User: What is the target, and where does the binder sit on it?

Advisor: It is a putative pre-16S rRNA nuclease from a Vulcanimicrobiota bacterium, possibly just one domain of the protein. The site is mostly helical, with nonpolar patches bordered by charged side chains. All structures and binding outcomes here are computed rather than measured.

User: The target sequence is: MIMALDVGSRRIGVAIAQRGSQLAIPLATIERGSRRDDLAQIQRYLDSYAVDELVIGDPLTLAGERGVAARAMDSFVEEVRRIFGGAIHRVDERMTTAQATKTLIAADVSRRKRRGIVDRMAAALILETFLATRRFDS

The starting design, a 79-residue minibinder, is: GVEELKKEVRQLEKELYLIIVNINFLIRLAGEFAKAFGPEDEYVKELKKMKNGLIKKYNAKYKKYKKVKKKYEEAKAAQ

The two are predicted to dock like this:
Amino acid sequence: MIMALDVGSRRIGVAIAQRGSQLAIPLATIERGSRRDDLAQIQRYLDSYAVDELVIGDPLTLAGERGVAARAMDSFVEEVRRIFGGAIHRVDERMTTAQATKTLIAADVSRRKRRGIVDRMAAALILETFLATRRFDS
Amino acid sequence: GVEELKKEVRQLEKELYLIIVNINFLIRLAGEFAKAFGPEDEYVKELKKMKNGLIKKYNAKYKKYKKVKKKYEEAKAAQ
């Protein structure tokens, strides 16, 4: 299985795809706690779905530069590397509408259910973007 | 050259396909919101506006693709 993570400040969207598929399935939304708790939840998904490859969004600026968010993501990816021995791929989020949809709904606390839906669907979009890029780059 | 045009055609095909992936995402997300919150949901309308913007981007890039593709086919035929 291939898994994607959409790592936000408060939540992590999770999606899966079978190898050879171009379709990703939104799986779950993890409510973030401590880094240790977050990694434990990720580990359970990695093991339960026999994940071989992990895909994580790369929050670059519109100009393609690495900002504070990208450096924080690099630190998180290093921690994931310690619990996951398979391939970890990064996807440039500028190629997706994931951030625009999150911005659309970000301002309203009463809309928690919407944020969960968007996070796991954004993870699916990240994974489908990776699969499409791999197809054209092969 | 012919090889440079071939690479440009392939890049444009990839970009067009990625726009379709994002259009499909917006359609699916609007569907999830309509199911969860009703078809008159305020964000369904905003997601449809975003989708329509991507359709305009697709159409503009498709016009460019047709021009480059024609140039490639002409250069290939002259080989």
């Amino acid at each position: 299985m291939i898994m994607a993570l959409d790592v936000g400040s408060r939540r992590i969207g999770v999606a899966i795809a079978q190898r050879g598929s171009q379709l990703a399935i939104p799986l779950a939304t993890i409510e973030r706690g401590s880094r240790r708790d977050d990694l434990a939840q990720i580990q359970r998904y990695l093991d339960s779905y026999a994940v071989d490859e992990l895909v994580i969004g790369d929050p670059l600026t519109l100009a393609g530069e690495r900002g504070v968010a990208a450096r924080a993501m690099d630190s998180f990816v290093e921690e994931v590397r310690r619990i996951f021995g398979g391939a970890i791929h990064r996807v440039d989020e500028r190629m997706t509408t994931a951030q625009a949809t999150k911005t659309l709904i970000a301002a309203d606390v009463s809309r928690r259910k919407r944020r969960g839906i968007v996070d796991r669907m954004a993870a699916a979009l990240i994974l489908e973007t990776f699969l499409a890029t791999r197809r054209f780059d092969s | 050259g012919v090889e440079e045009l071939k690479k440009e055609v392939r890049q444009l095909e990839k970009e067009l396909y990625l726009i379709i992936v994002n259009i499909n995402f917006l359609i699916r997300l609007a569907g999830e919101f309509a199911k969860a919150f009703g078809p008159e949901d305020e964000y369904v309308k905003e997601l449809k506006k975003m989708k329509n913007g991507l359709i305009k981007k697709y159409n503009a890039k498709y016009k460019k693709y047709k021009k480059v593709k024609k140039k490639y086919e002409e250069a290939k035929a002259a080989q």

Each mutant is built on and compared with the template, the best design so far. Should V21Q/F25M/F33L be avoided?

Advisor: Yes, predicted binding drops. In the binder's first helix, Phe25 packs against the target's Thr101, Met121 and Leu125, and Phe33 against its Ile105, Arg114, Ile117 and Val118. Val21 only grazes the target. The mutant has no reliable pose. Losing both aromatic rings is a plausible cause, but the mutations cannot be separated.

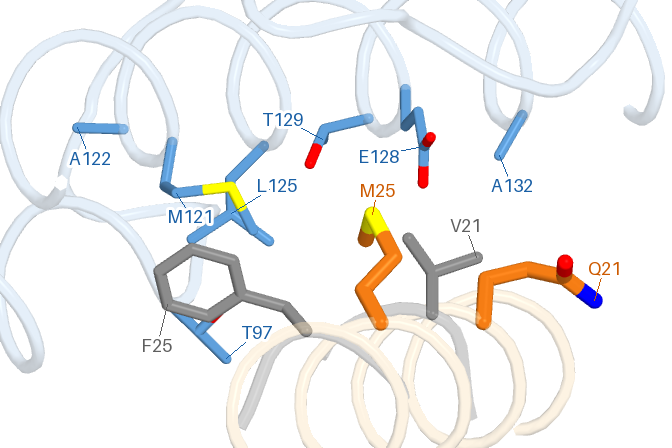
V21Q and F25M near the target's Met121, Leu125 and Glu128, with old side chains gray, new ones orange and target residues blue. Each close-up shows one of several predicted models, with close polar atoms joined by dashes; the text goes by what most predictions agree on, which may be fewer bonds.

User: Does E42D/E46A, in the second helix, help or hurt?

Advisor: Neither, by prediction. The shorter Asp42 loses the salt bridge Glu42 makes with the target's Arg111, while Ala46 still touches the target's Leu104, as Glu46 does. That salt bridge seems dispensable.

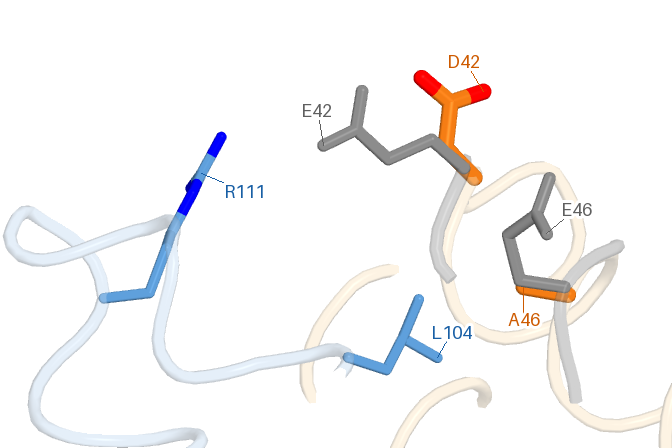
E42D and E46A with the target's Leu104 and Arg111.

User: Explain how Y17R/V21I/F25M changes binding.

Advisor: It erodes predicted binding. The binder's Tyr17 normally lies against the target's Ala132 and Phe136, a nonpolar surface that may suit a ring better than a charged arginine. Phe25 is also replaced, and with no dependable pose, blame cannot be assigned.

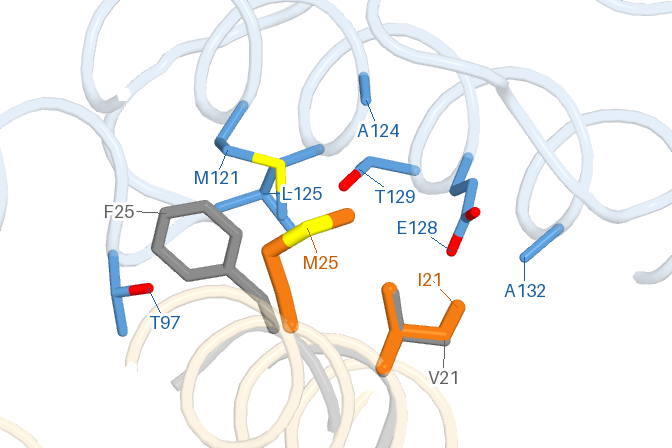
V21I and F25M near the target's Met121, Leu125 and Glu128.

User: Does R10K/V21Y/F25V favour binding or disfavour it?

Advisor: The prediction strongly disfavours it. The binder's Arg10 hydrogen-bonds to the backbone of the target's Phe136, which a lysine may not reach. Position 21 gains bulk while position 25 loses it. Any of these could contribute, and the mutant's placement is too uncertain to tell.

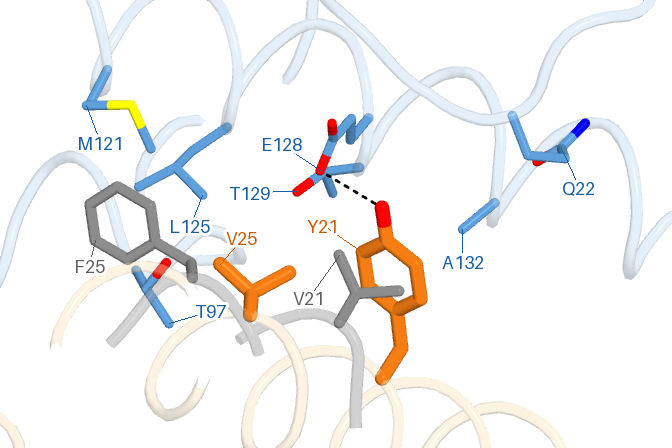
V21Y and F25V near the target's Met121, Leu125 and Glu128.

User: How would you describe the impact of F25T alone?

Advisor: Negative, most likely: predicted binding falls and no convincing pose emerges. This isolates the binder's Phe25. A small, polar threonine presumably cannot cover the target's Met121 and Leu125 as the ring does.

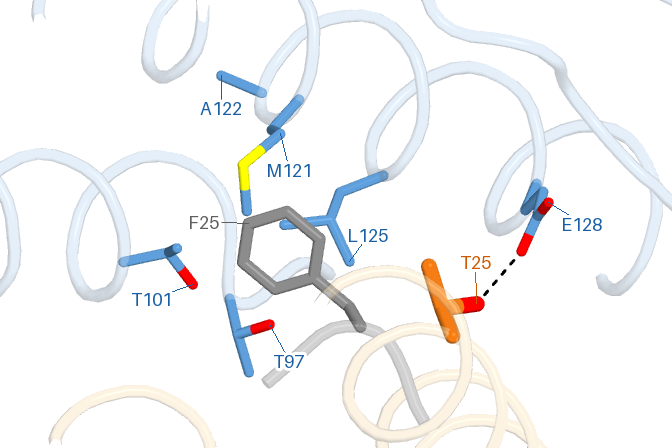
F25T with the target's Thr101, Met121 and Leu125.

User: Should I expect R28K/L29A/E46Q to boost binding?

Advisor: No, expect a decline. In the template, Arg28 forms a salt bridge with the target's Glu128, Leu29 nestles against its Thr101, Val118 and Met121, and Glu46 touches its Leu104. The mutant cannot be placed reliably. Since position 46 accepts alanine in E42D/E46A, I suspect the smaller side chain at 29 or the altered salt bridge.

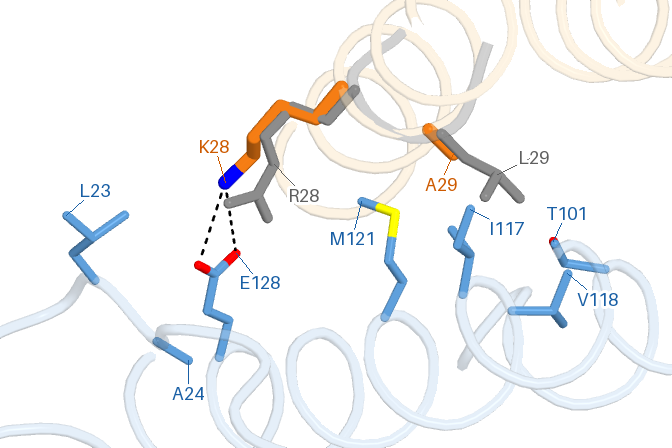
R28K and L29A near the target's Val118, Met121 and Glu128.

User: Should N22R be avoided?

Advisor: Not necessarily; it is predicted to be neutral. The binder's Asn22 hydrogen-bonds to both the backbone and side chain of the target's Thr97. Arginine keeps only the packing there, so those bonds appear not to be essential.

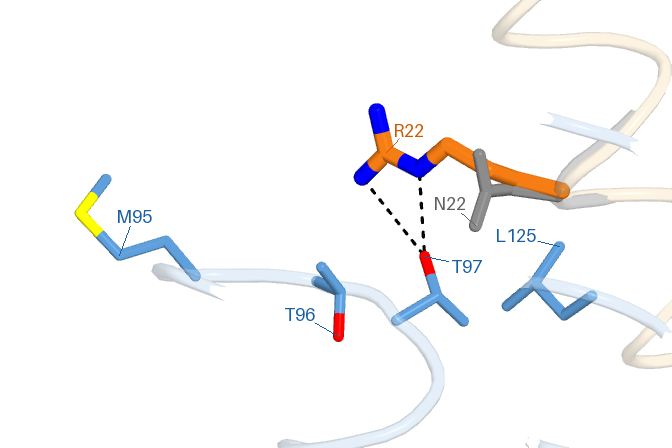
N22R beside the target's Met95, Thr96 and Thr97.

User: Does L18Y help or hurt?

Advisor: Neither, in the model. The binder's Leu18 touches the target's Thr129. Tyrosine instead reaches its Met95, Ala132 and Thr133, and hydrogen-bonds to Thr133. The ring fits, but the added contacts bring no clear gain.

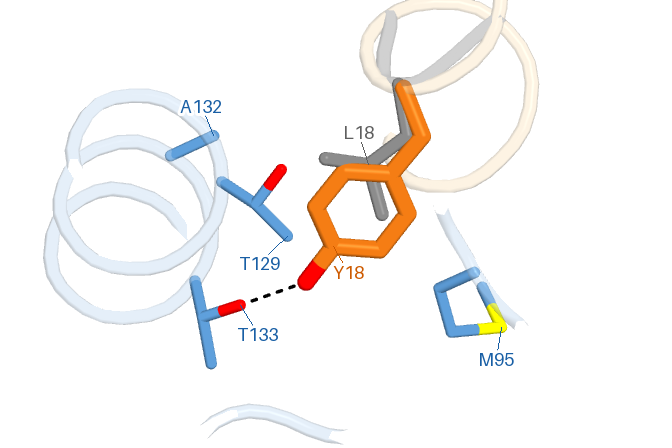
L18Y among the target's Met95, Thr129, Ala132 and Thr133.

User: Briefly, how does Y43A change binding?

Advisor: It leaves predicted binding about as is. Tyr43, in the binder's second helix, packs against the target's Leu104, Ile105, Arg111 and Arg114 and hydrogen-bonds to Arg111. Alanine hardly reaches the target. The contacts don't explain this tolerance, but a well-connected residue is evidently not always a necessary one.

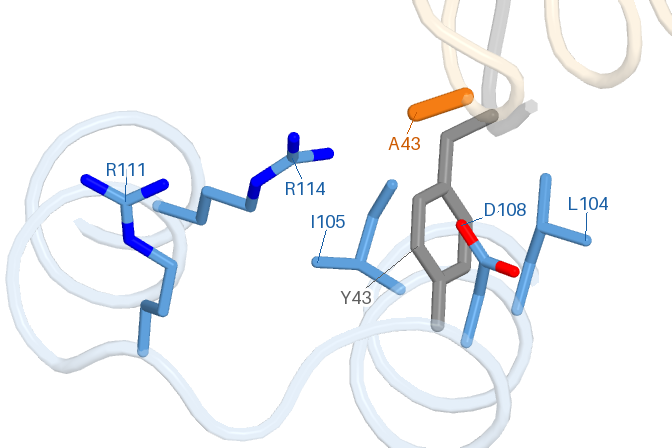
Y43A with the target's Leu104, Ile105, Arg111 and Arg114.

User: Does L18F favour binding or disfavour it?

Advisor: Neither, the prediction suggests. Phe18 trades leucine's contact with the target's Thr129 for its Ala132 and Thr133. As with tyrosine, there seems to be room for a ring but no reward, so the template is still the starting design.

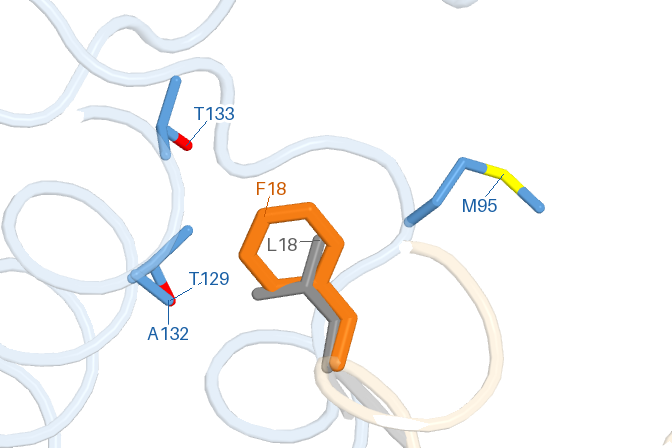
L18F near the target's Thr129, Ala132 and Thr133.

User: How would you describe the impact of V21L/K56E?

Advisor: Positive, according to the prediction, and this mutant becomes the template. Val21 only brushes the target's Leu125 and Glu128, whereas the longer leucine packs against Glu128. Position 56, in the binder's second helix, makes no lasting contact with either side chain. Better packing is a reasonable guess, but the charge reversal could also contribute.

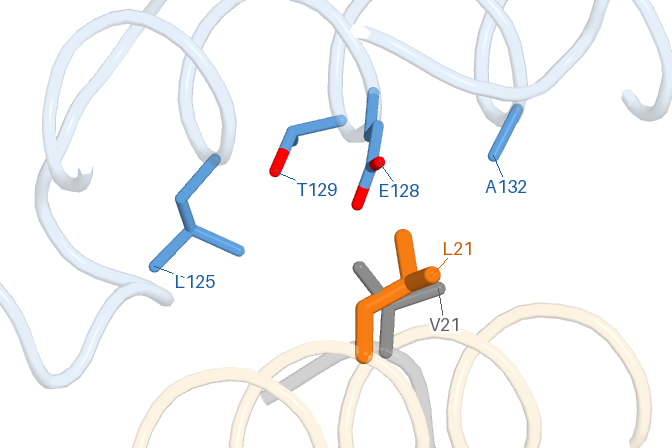
V21L near the target's Leu125 and Glu128.

User: Should I expect Y43L/V44I/M50E to boost binding?

Advisor: Yes, a boost is predicted, and these second-helix mutations join the template. Leu43 stays against the target's Ile105 and Arg114, giving up the tyrosine's contact with its Leu104 and a hydrogen bond, which in this template goes to its Asp108. Position 44 remains off the interface, and Glu50 only skims the target's Ala100, where Met50 packs.

Elsewhere, the binder's Phe25 and Leu26 gain contact with the target's Thr97, and its Phe37 with the target's Arg111. The helices may settle better on the site, though no single mutation can be credited.

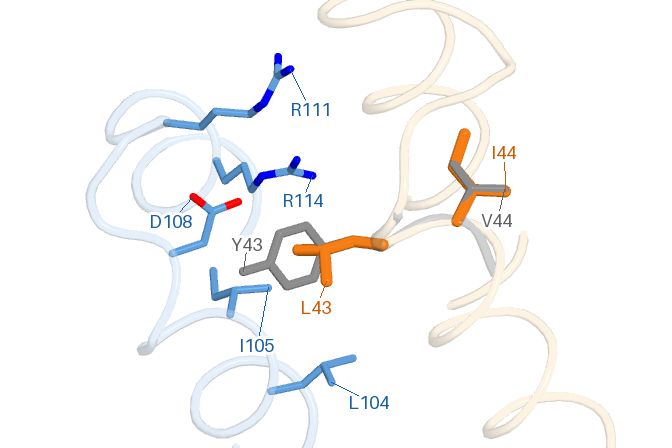
Y43L and V44I near the target's Ile105, Asp108 and Arg114.

User: Should F37M be avoided?

Advisor: Not necessarily; the predicted effect is neutral. Late in the binder's first helix, Phe37 rests on the target's Arg111, Lys113 and Arg114. Methionine keeps only Arg114, which suggests that these flexible side chains do not demand a close fit.

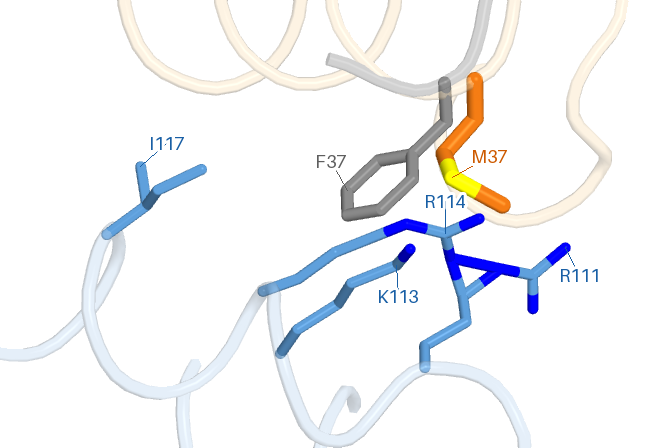
F37M with the target's Arg111, Lys113 and Arg114.

User: Does K14R help or hurt?

Advisor: It hurts predicted binding. The binder's Lys14 packs on the target's Thr133 and Phe136 and forms a salt bridge with its Asp137. Arginine retains only the Phe136 contact, and the binder's Arg10 stops packing on that same ring. The charge is conserved, so the broader arginine tip probably fits less well.

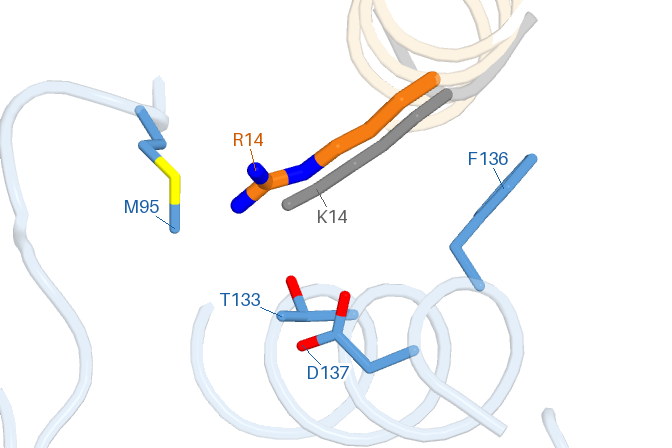
K14R with the target's Thr133, Phe136 and Asp137.

User: How does K14R/F25M change binding?

Advisor: It sharply erodes predicted binding, leaving no trustworthy pose. K14R alone costs less on the same template, which points to further harm from F25M. Here the binder's Phe25 spans the target's Thr97, Ala98, Thr101, Met121 and Leu125. Methionine is nonpolar too, but probably lacks the breadth and rigidity to replace it.

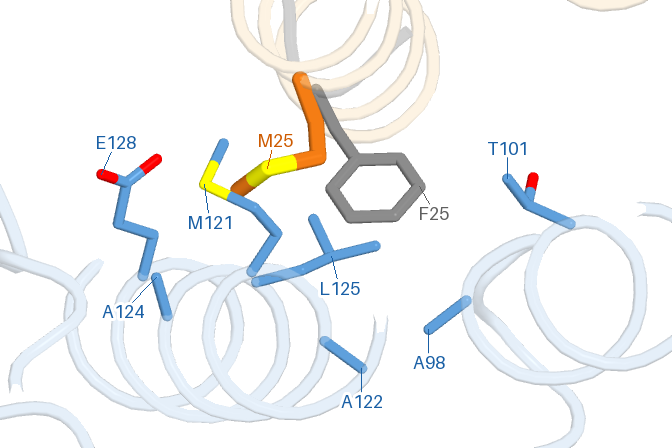
F25M among the target's Ala98, Thr101, Met121 and Leu125.

User: Does F37Y favour binding or disfavour it?

Advisor: Neither, it seems from the model. Like methionine, Tyr37 keeps the target's Arg114 and lets go of its Arg111 and Lys113. The hydroxyl finds no steady partner, and the template keeps Phe37.

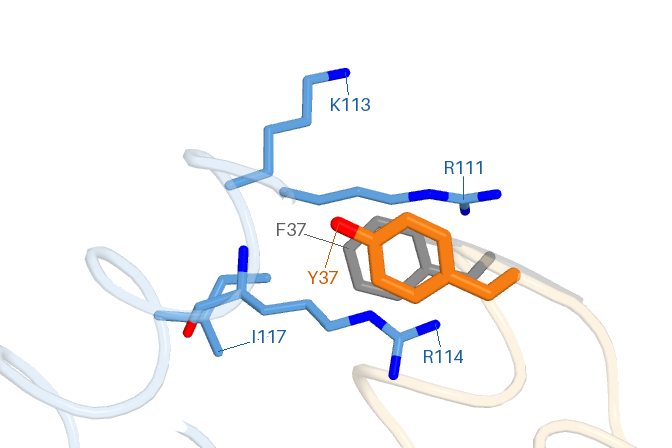
F37Y with the target's Arg111, Lys113 and Arg114.

User: How would you describe the impact of I20K?

Advisor: Positive, as predicted binding improves, so Lys20 enters the template. Neither isoleucine nor lysine at this first-helix position touches the target steadily. A few contacts even disappear, including that of the binder's Phe25 with the target's Thr101. Lysine may suit an exposed helical position better, but the contacts don't explain the gain.

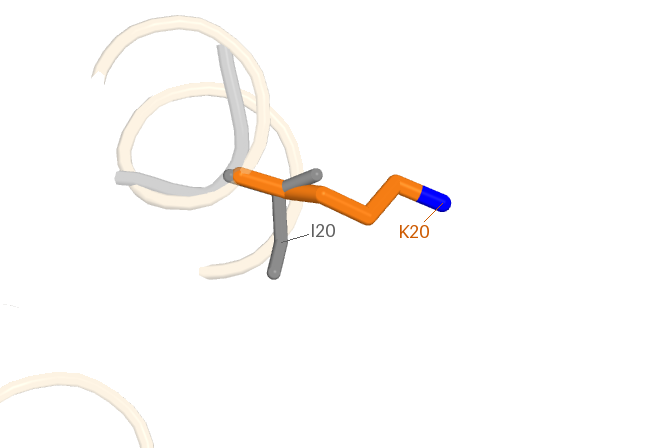
I20K, with no target residue close enough to be drawn.

User: Should I expect R10L/E32D/L47A to boost binding?

Advisor: No, expect a steep decline. Leu10 cannot make the arginine's hydrogen bond to the backbone of the target's Phe136. The shorter Asp32 loses the target's Ile117 and scarcely reaches its Met121, both of which Glu32 packs against. Ala47 gives up a faint contact with the target's Thr101, and the binder's Leu29 and Glu50 also lose contacts. The losses are too spread out to blame one mutation.

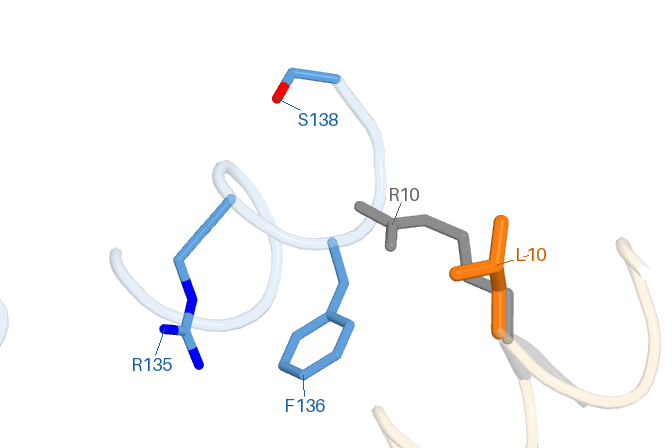
R10L near the target's Arg135, Phe136 and Ser138.

User: Should L21Y/F33Q/L43F be avoided?

Advisor: Yes, predicted binding drops a long way. Gln33 hydrogen-bonds to the target's Arg114 but loses the phenylalanine's packing on its Ile105, Arg114, Ile117 and Val118. Tyr21 keeps the target's Glu128 and adds its Ala132, while Phe43 swaps the target's Arg111 for its Val118. A polar side chain on that nonpolar patch is the likeliest culprit, although the new rings may share the blame.

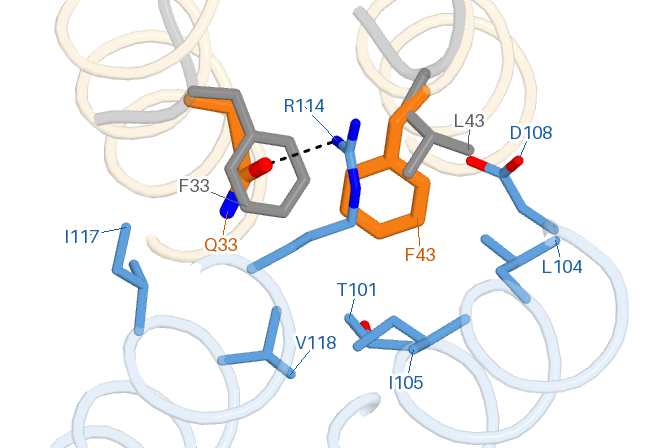
F33Q and L43F near the target's Ile105, Arg114, Ile117 and Val118.

User: Which design is best overall?

Advisor: The one carrying I20K/V21L/Y43L/V44I/M50E/K56E. It is predicted to bind far better than the starting design, with a confidently modelled interface. Its sequence is: GVEELKKEVRQLEKELYLIKLNINFLIRLAGEFAKAFGPEDELIKELKKEKNGLIEKYNAKYKKYKKVKKKYEEAKAAQ

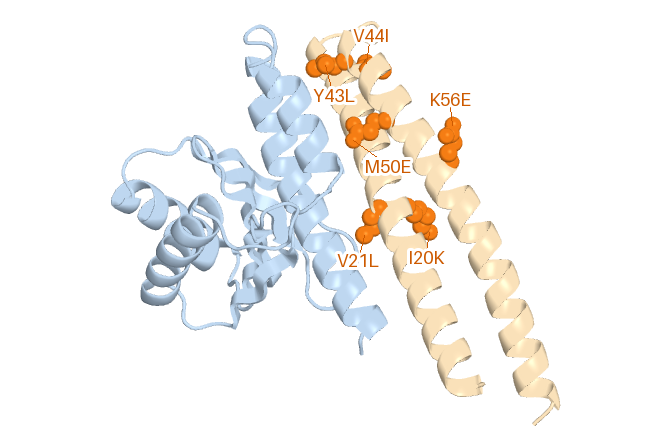
The whole final complex, with the target pale blue, the binder pale orange and side chains that differ from the start as orange spheres.

User: So what does this target want from a binder?

Advisor: The predictions favour a helix that lays large nonpolar side chains along the site. The binder's Phe25, over the target's Met121 and Leu125, has the clearest support, since every mutant replacing it fares worse. Leu29 and Phe33 extend that strip across the target's Val118, Ile117 and Ile105, and Tyr17 covers its Ala132 and Phe136, though these are only changed alongside other mutations.

Among charged residues, the predictions favour the binder's Lys14, paired with the target's Asp137. Less direct evidence supports Arg10 at the backbone of the target's Phe136, Arg28 at its Glu128, and the long Glu32 across its Ile117 and Met121. The best design also has leucines at binder positions 21 and 43 and Glu50 hydrogen-bonded to the target's Thr97, each introduced with other changes, plus Lys20, which helps without steady contact.

Binder positions 18, 22, 37, 42, 43 and 46 tolerate substitution. The predictions argue against arginine at 14, against smaller or polar residues at 25 and probably 29 and 33, and against assuming that more contacts make a better design.